# Side-chain changes in a nanobody against a histidine kinase domain protein

The target is a signal transduction histidine kinase dimerisation/phosphoacceptor domain-containing protein, possibly just one domain of it. The site is mostly helical, with a short stretch of loop.

Target sequence: MAAADPGPPAARDEPWPSAPEERLTRLVHDLRTPLTIVSGFADLLRRRSDLTEEQRAEYLTRLGDAATDLRAILDSERADRLG

Starting nanobody (VHH): EVQLLESGGGLVQPGGSLRLSCAASGFRIRTNTMSWVRQAPGKGPEWVSGIRPFSGDKYYADSVQGRFTISRDNSKNTLYLQMNSLRAEDTAVYYCARQSNRGNYTIKDLDGIVSRGQGTLVTVSS

A model of the two together, with the target as the first chain:
């Protein structure tokens, strides 16, 4: 079957670095943006009382998406470390 | 310098398939929302598909759901669009796009696009 598979476009992650300093650098980098988004929307939702239901739902969705990104980053690191 | 380079377009018969590729440089697709946008002759741009950073959750316009598959290879920094069961109405220039994380944009919001390539032409004709 070696010649029959054109390499389907499966999702692939970059390998985690072996060196601890490089792993920490990647982890901090990856977490920064989604954490900023979570903090920003959480603050906005707490401070704004004038949001429509549609606006509030939109902001909660963006917050949830960013939280999912955070979980995915941590899950990827854990899977690599324990595997 | 951010660059996005689409390839894989061409002429194909209805019912056929094509795989588009987008080579990215100057940023990592792993950490960015990426999308495919198309523009048919004489029409405005239309969002086709998108993929979230990290989780890789995938989204599709109703018009392509079940026929197109977005994917990425983060190690190659490359985005893909597998297009099956092509129809004449899929004829368009297809653009690979990176979306801003700084605004309050949904994944299909064209106003959130901060980078795109030159596009690759897909023509579906008998």
């Amino acid at each position: 079957m070696a010649a029959a598979d054109p390499g389907p476009p499966a999702a692939r992650d970059e390998p985690w670095p072996s060196a601890p300093e490089e792993r920490l650098t990647r982890l901090v980098h990856d977490l920064r943006t989604p954490l900023t988004i979570v903090s920003g929307f959480a603050d906005l939702l707490r401070r704004r009382s004038d949001l429509t239901e549609e606006q509030r739902a939109e902001y909660l969705t963006r917050l949830g998406d960013a939280a999912t990104d955070l979980r995915a980053i941590l899950d990827s690191e854990r899977a690599d470390r324990l595997g | 310098e951010v660059q996005l380079l689409e390839s894989g377009g061409g002429l194909v018969q209805p019912g056929g398939s094509l795989r588009l590729s987008c080579a990215a440089s100057g940023f990592r697709i792993r950490t960015n929302t990426m999308s495919w946008v198309r523009q048919a002759p004489g029409k405005g741009p239309e969002w086709v598909s998108g993929i979230r950073p990290f989780s890789g959750d995938k989204y599709y316009a109703d018009s392509v759901q079940g026929r197109f598959t977005i994917s990425r290879d983060n190690s190659k920094n490359t985005l893909y669009l597998q297009m099956n069961s092509l129809r004449a109405e899929d004829t368009a220039v297809y653009y690979c796009a990176r979306q801003s994380n700084r605004g309050n944009y949904t994944i299909k919001d064209l106003d959130g696009i901060v980078s795109r390539g030159q596009g690759t032409l897909v023509t579906v004709s008998s």

Residues are numbered sequentially along each chain, not by an antibody scheme. All structures and changes in binding reported here are predictions, not measurements.

At the start, the binder's CDR1 forms salt bridges with target Glu14 and Asp30, and its CDR2 sits around target Asp69. CDR3 reaches target Thr33, Phe41 and Arg62, while the framework meets the target's loop near Arg12.

## 1. R30S/Y59V

The R30S/Y59V mutant looks like a step backward in predicted binding. In the baseline, binder Arg30 in CDR1 forms salt bridges with target Glu14 and Asp30, and binder Tyr59 in CDR2 grazes target Asp65. The mutant cannot be placed reliably. Losing the salt bridges is a plausible cost, but neither change is isolated. The starting design remains the baseline.

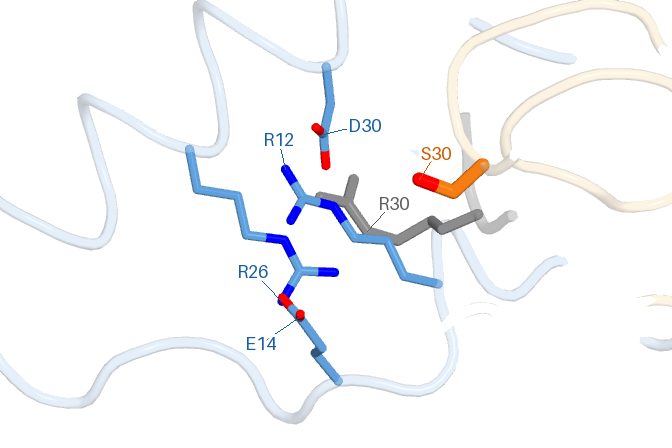
R30S near target Arg12, Glu14, Arg26 and Asp30, with the old side chain gray, the new one orange and target residues blue. Each close-up shows one of several predicted models, with close polar atoms joined by dashes; the text goes by what most predictions agree on, which may be fewer bonds.

## 2. N104L

The N104L variant's modelled grip on the target is tighter than before. Binder Asn104 in CDR3 rests against target Phe41 and makes a backbone hydrogen bond to target Arg62. Leucine keeps only the Phe41 contact, while binder Thr106 now meets Arg62. A longer hydrocarbon stretch may suit this aromatic neighbourhood better than a short amide. N104L joins the baseline.

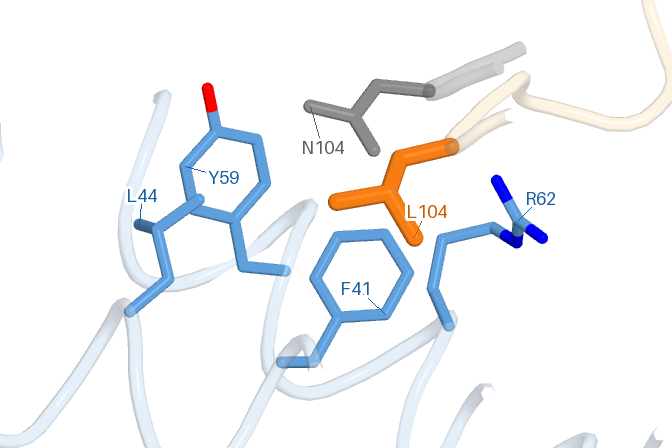
N104L among target Phe41, Leu44, Tyr59 and Arg62.

## 3. P53L

The binder is modified through P53L, and its predicted affinity falls sharply. Binder Pro53 in CDR2 only brushes target Asp69, yet the leucine variant has no dependable pose. Proline restricts the backbone, so it may shape the loop for its neighbours. The change is dropped.

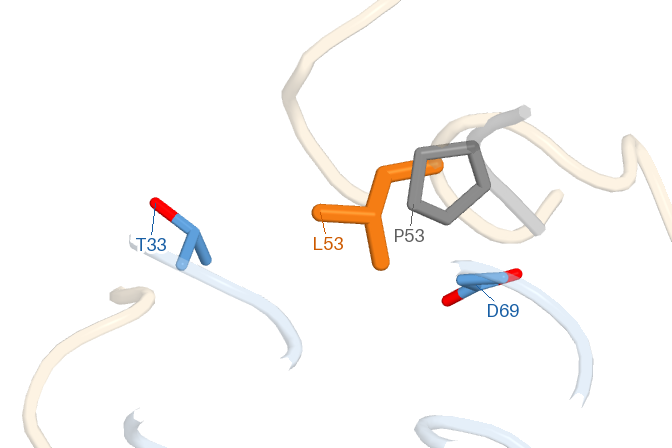
P53L beside target Thr33 and Asp69.

## 4. Y59H

For computed binding, Y59H is inconsequential. In this baseline, binder Tyr59 hydrogen-bonds to target Asp65, whereas the shorter histidine hardly reaches it. That bond appears to contribute little, and the baseline keeps tyrosine.

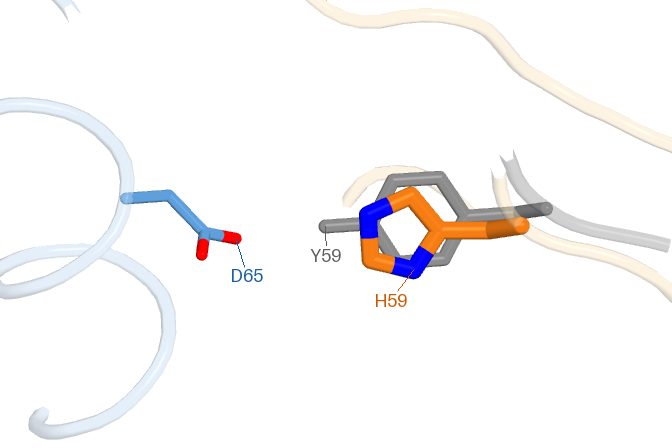
Y59H beside target Asp65.

## 5. P53G/L104A

Basically, P53G/L104A pushes predicted binding downward. Glycine frees the backbone where binder Pro53 skims target Asp69, and alanine removes most of the binder side chain lying on target Phe41. No trustworthy pose emerges, and either change could be responsible. Neither is kept.

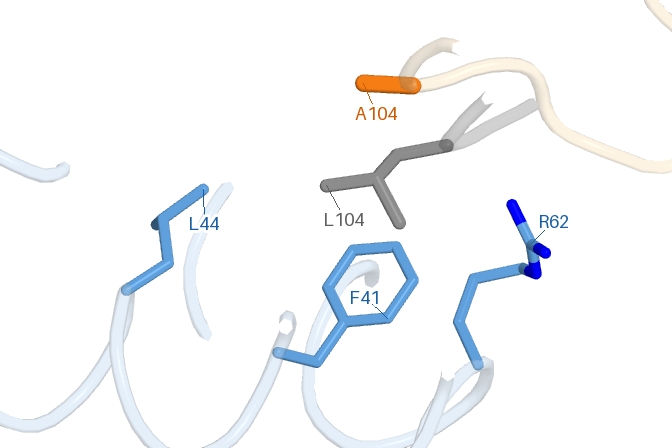
L104A laid onto the earlier design's pose, with target Phe41, Leu44 and Arg62.

## 6. P53A/Y105T

The P53A/Y105T mutant looks like a setback in the model. Binder Pro53 and CDR3 residue Tyr105 make only glancing contact with target Asp69 and Arg62, respectively, and the mutant's placement is uncertain. Such light contacts do not explain the loss, though altered loop shape might. The baseline stands.

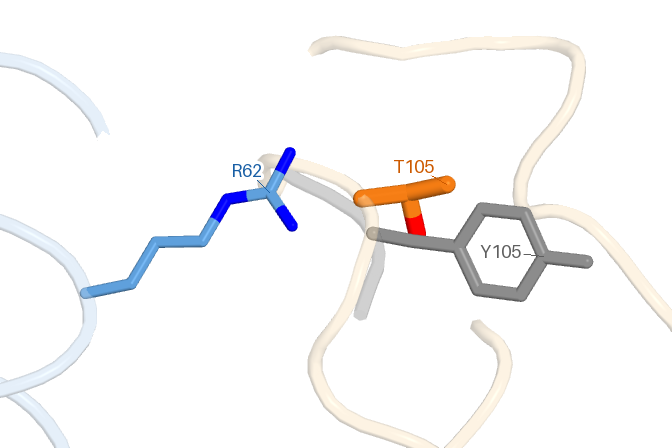
Y105T beside target Arg62.

## 7. T106D

The T106D variant's predicted grip is no tighter or looser than before. Binder Thr106 in CDR3 leans on target Glu58 and Arg62. Aspartate gives up that packing and puts a negative charge near Glu58. These contacts do not explain the lack of a penalty. Threonine stays.

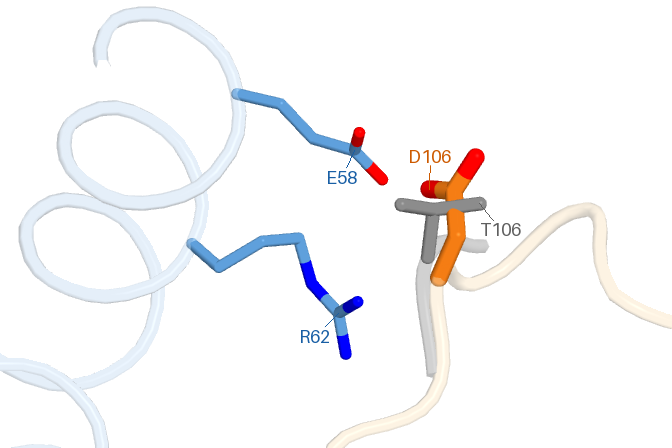
T106D near target Glu58 and Arg62.

## 8. D57I

With D57I, the binder's expected affinity rises. Binder Asp57 in CDR2 scarcely meets target Thr68, while isoleucine settles against it. The gain may come from nonpolar packing on the threonine, from removing a negative charge near target Asp65 and Asp69, or from both. The baseline now carries D57I and N104L.

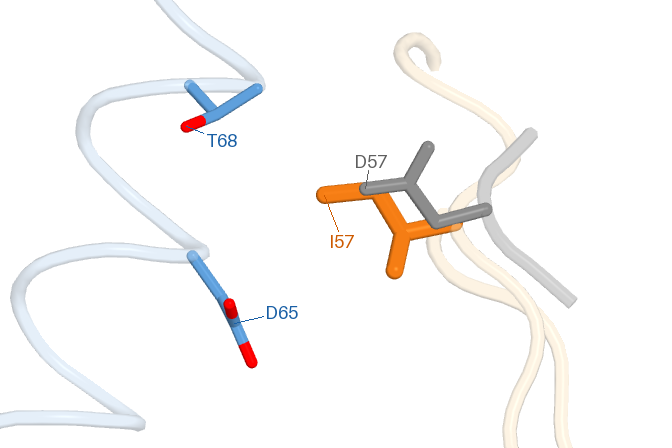
D57I near target Asp65 and Thr68.

## 9. Y59F

For predicted binding, Y59F makes little difference. Removing the hydroxyl of binder Tyr59 removes its hydrogen bond to target Asp65 and leaves only a faint contact. As in trial 4, the bond seems dispensable. The baseline is unchanged.

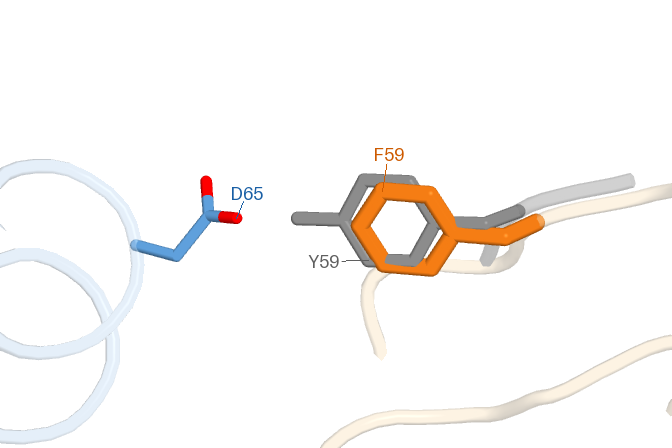
Y59F beside target Asp65.

## 10. N101V

N101V moves computed binding essentially nowhere. Binder Asn101 in CDR3 sits against target Thr33, and the similarly sized valine does the same. This contact apparently does not need the amide. Asparagine stays.

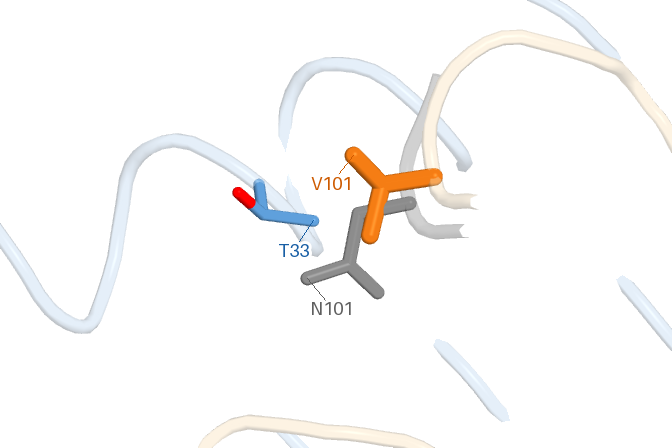
N101V beside target Thr33.

## 11. L104K

The L104K mutant looks like a wash in the prediction. Binder Leu104 covers target Gly40 and Phe41, whereas lysine just grazes target Arg62 in a shifted pose. The rearrangement may offset the lost packing, so leucine's contact does not appear essential. The baseline retains leucine.

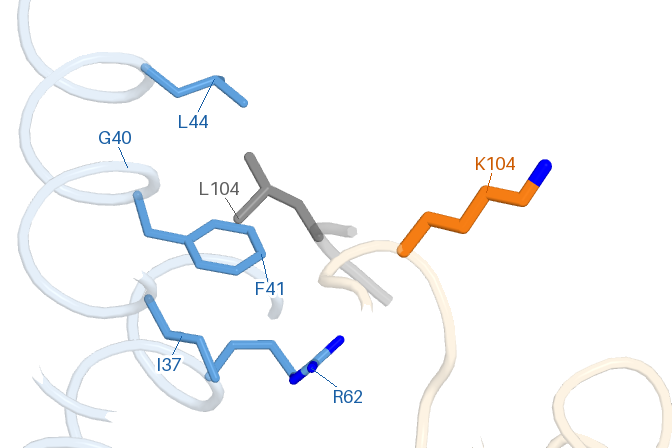
L104K among target Ile37, Gly40, Phe41, Leu44 and Arg62.

## 12. R30H/F54W

The R30H/F54W variant's modelled grip is far looser than before. Binder Arg30 pairs with target Glu14 and Asp30, and binder Phe54 in CDR2 nestles among target Asp30, Pro34, Asp69 and Ile73. The variant finds no convincing pose. A shorter, mostly neutral histidine may lose the salt bridges, and tryptophan may be too bulky, but the effects cannot be separated. Both are dropped.

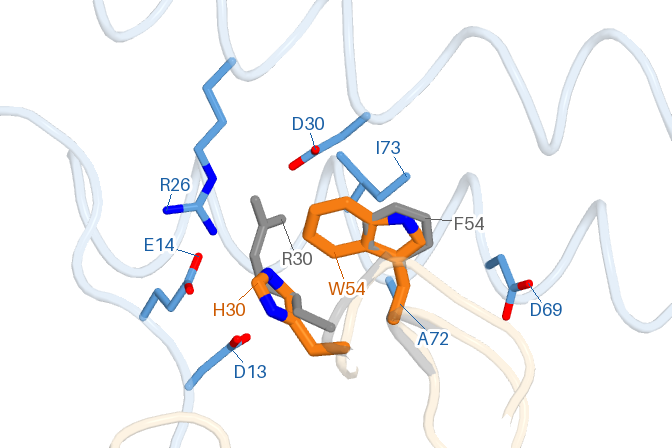
R30H/F54W laid onto the earlier design's pose, with target residues including Glu14, Asp30, Asp69 and Ile73.

## 13. I29F/Y59H

The binder is modified through I29F/Y59H, and its predicted affinity rises. Binder position 29 in CDR1 has no lasting target contact with either side chain, and His59 here keeps tyrosine's hydrogen bond to target Asp65. Binder Arg28 loses its salt bridge with target Glu14, and binder Phe54 no longer packs against target Pro34.

These contacts do not explain the gain. Since Y59H alone is neutral on an earlier baseline, Phe29 may help by reshaping CDR1, but it is not tested alone. Both changes join the baseline.

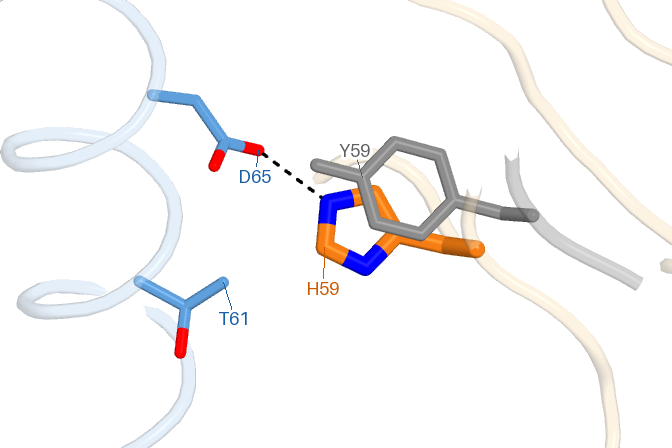
Y59H near target Thr61 and Asp65.

## 14. H59Y/V114D

For modelled binding, H59Y/V114D is inconsequential. The restored binder Tyr59 keeps the hydrogen bond to target Asp65 and adds packing there, while binder Thr106 gains a hydrogen bond to target Glu58. Binder position 114 in CDR3 has no consistent target contact before or after. The added contacts bring no net gain, and the baseline stands.

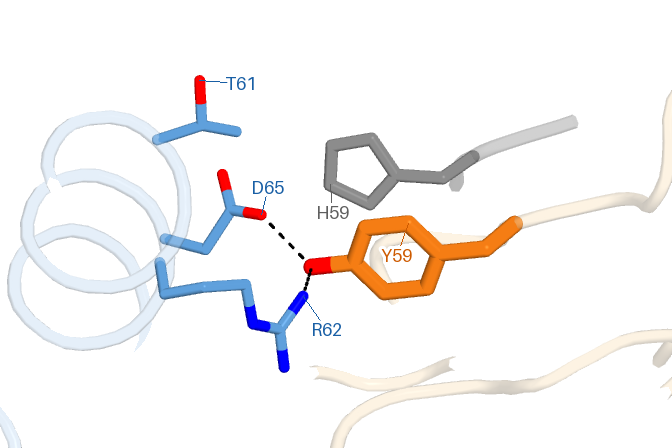
H59Y near target Thr61, Arg62 and Asp65.

## 15. T106N

T106N pushes expected binding downward. Binder Thr106 lies against target Glu58 and target Tyr59. Asparagine keeps the Glu58 contact and adds a hydrogen bond, but it leaves the tyrosine and the pose shifts. The shift may outweigh the new bond. Lost packing alone is a doubtful explanation, since aspartate loses packing without penalty in trial 7. Threonine stays.

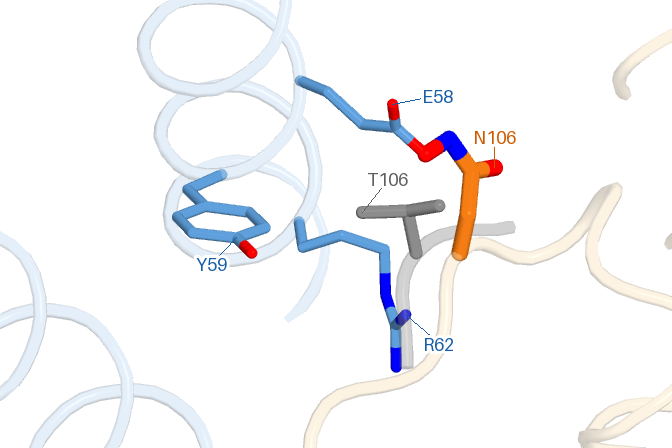
T106N near target Glu58, Tyr59 and Arg62.

## 16. S55Q/Y105Q

The S55Q/Y105Q mutant looks like a large step backward in predicted binding. Binder Ser55 in CDR2 fits against target Thr68 and Asp69, hydrogen-bonding to Asp69 through both backbone and side chain. Binder Tyr105 makes a backbone hydrogen bond to target Arg62. The mutant has no reliable placement. Glutamine may be too long for serine's niche, although Y105Q could also contribute. Neither is kept.

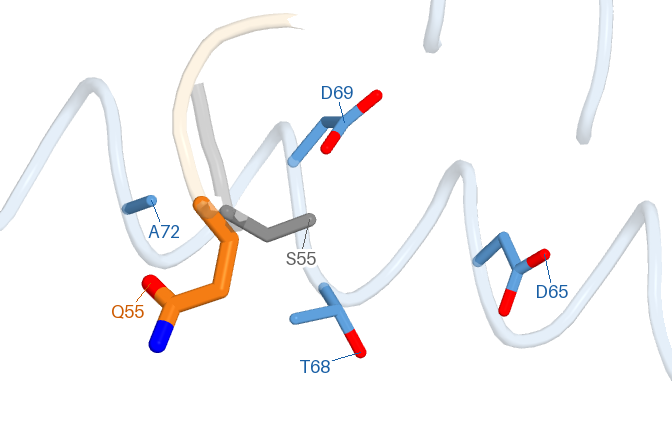
S55Q among target Asp65, Thr68, Asp69 and Ala72.

## The resulting design

The best design comes from trial 13 and carries I29F/D57I/Y59H/N104L. Its predicted binding is far better than that of the start, with moderate confidence in the modelled interface.

Final sequence: EVQLLESGGGLVQPGGSLRLSCAASGFRFRTNTMSWVRQAPGKGPEWVSGIRPFSGIKHYADSVQGRFTISRDNSKNTLYLQMNSLRAEDTAVYYCARQSNRGLYTIKDLDGIVSRGQGTLVTVSS

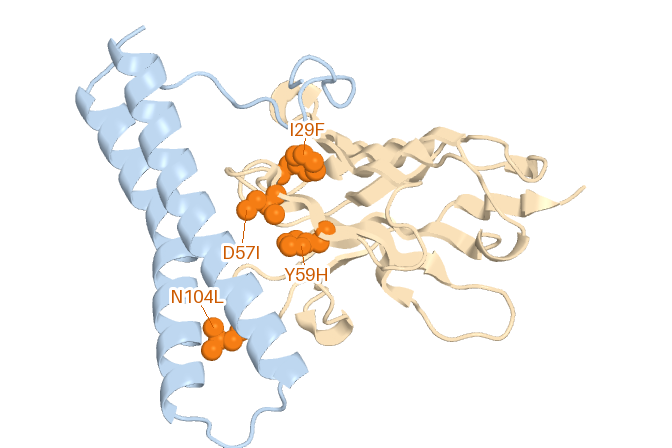
The whole final complex, with the target pale blue, the binder pale orange and side chains that differ from the start as orange spheres.

## What this target wants from a binder

The predictions favor positive charges and hydrogen-bond donors facing the target's acidic residues. Binder Arg30 pairs with target Glu14 and Asp30, while binder Arg52 and the small Ser55 converge on target Asp69. Arg52 is never varied, so its role rests on the model alone.

They also favor close packing around these polar contacts: binder Phe54 on target Ile73, binder Ile57 on target Thr68, binder Leu104 on target Gly40 and Phe41, and binder Thr106 on target Glu58 and Tyr59. Only D57I and N104L are individually tied to gains, and the benefit of Phe29 and His59 belongs to the pair.

Several binder positions allow latitude in the predictions. Position 59 accepts tyrosine, histidine or phenylalanine, 101 accepts valine, 104 accepts lysine with a shifted pose, and 106 accepts aspartate.

The predictions disfavor asparagine at binder position 106 and every variant that replaces Pro53. They also argue against shortening binder Arg30, enlarging Phe54 or Ser55, trimming Leu104 to alanine and replacing Tyr105, although that evidence comes only from paired changes.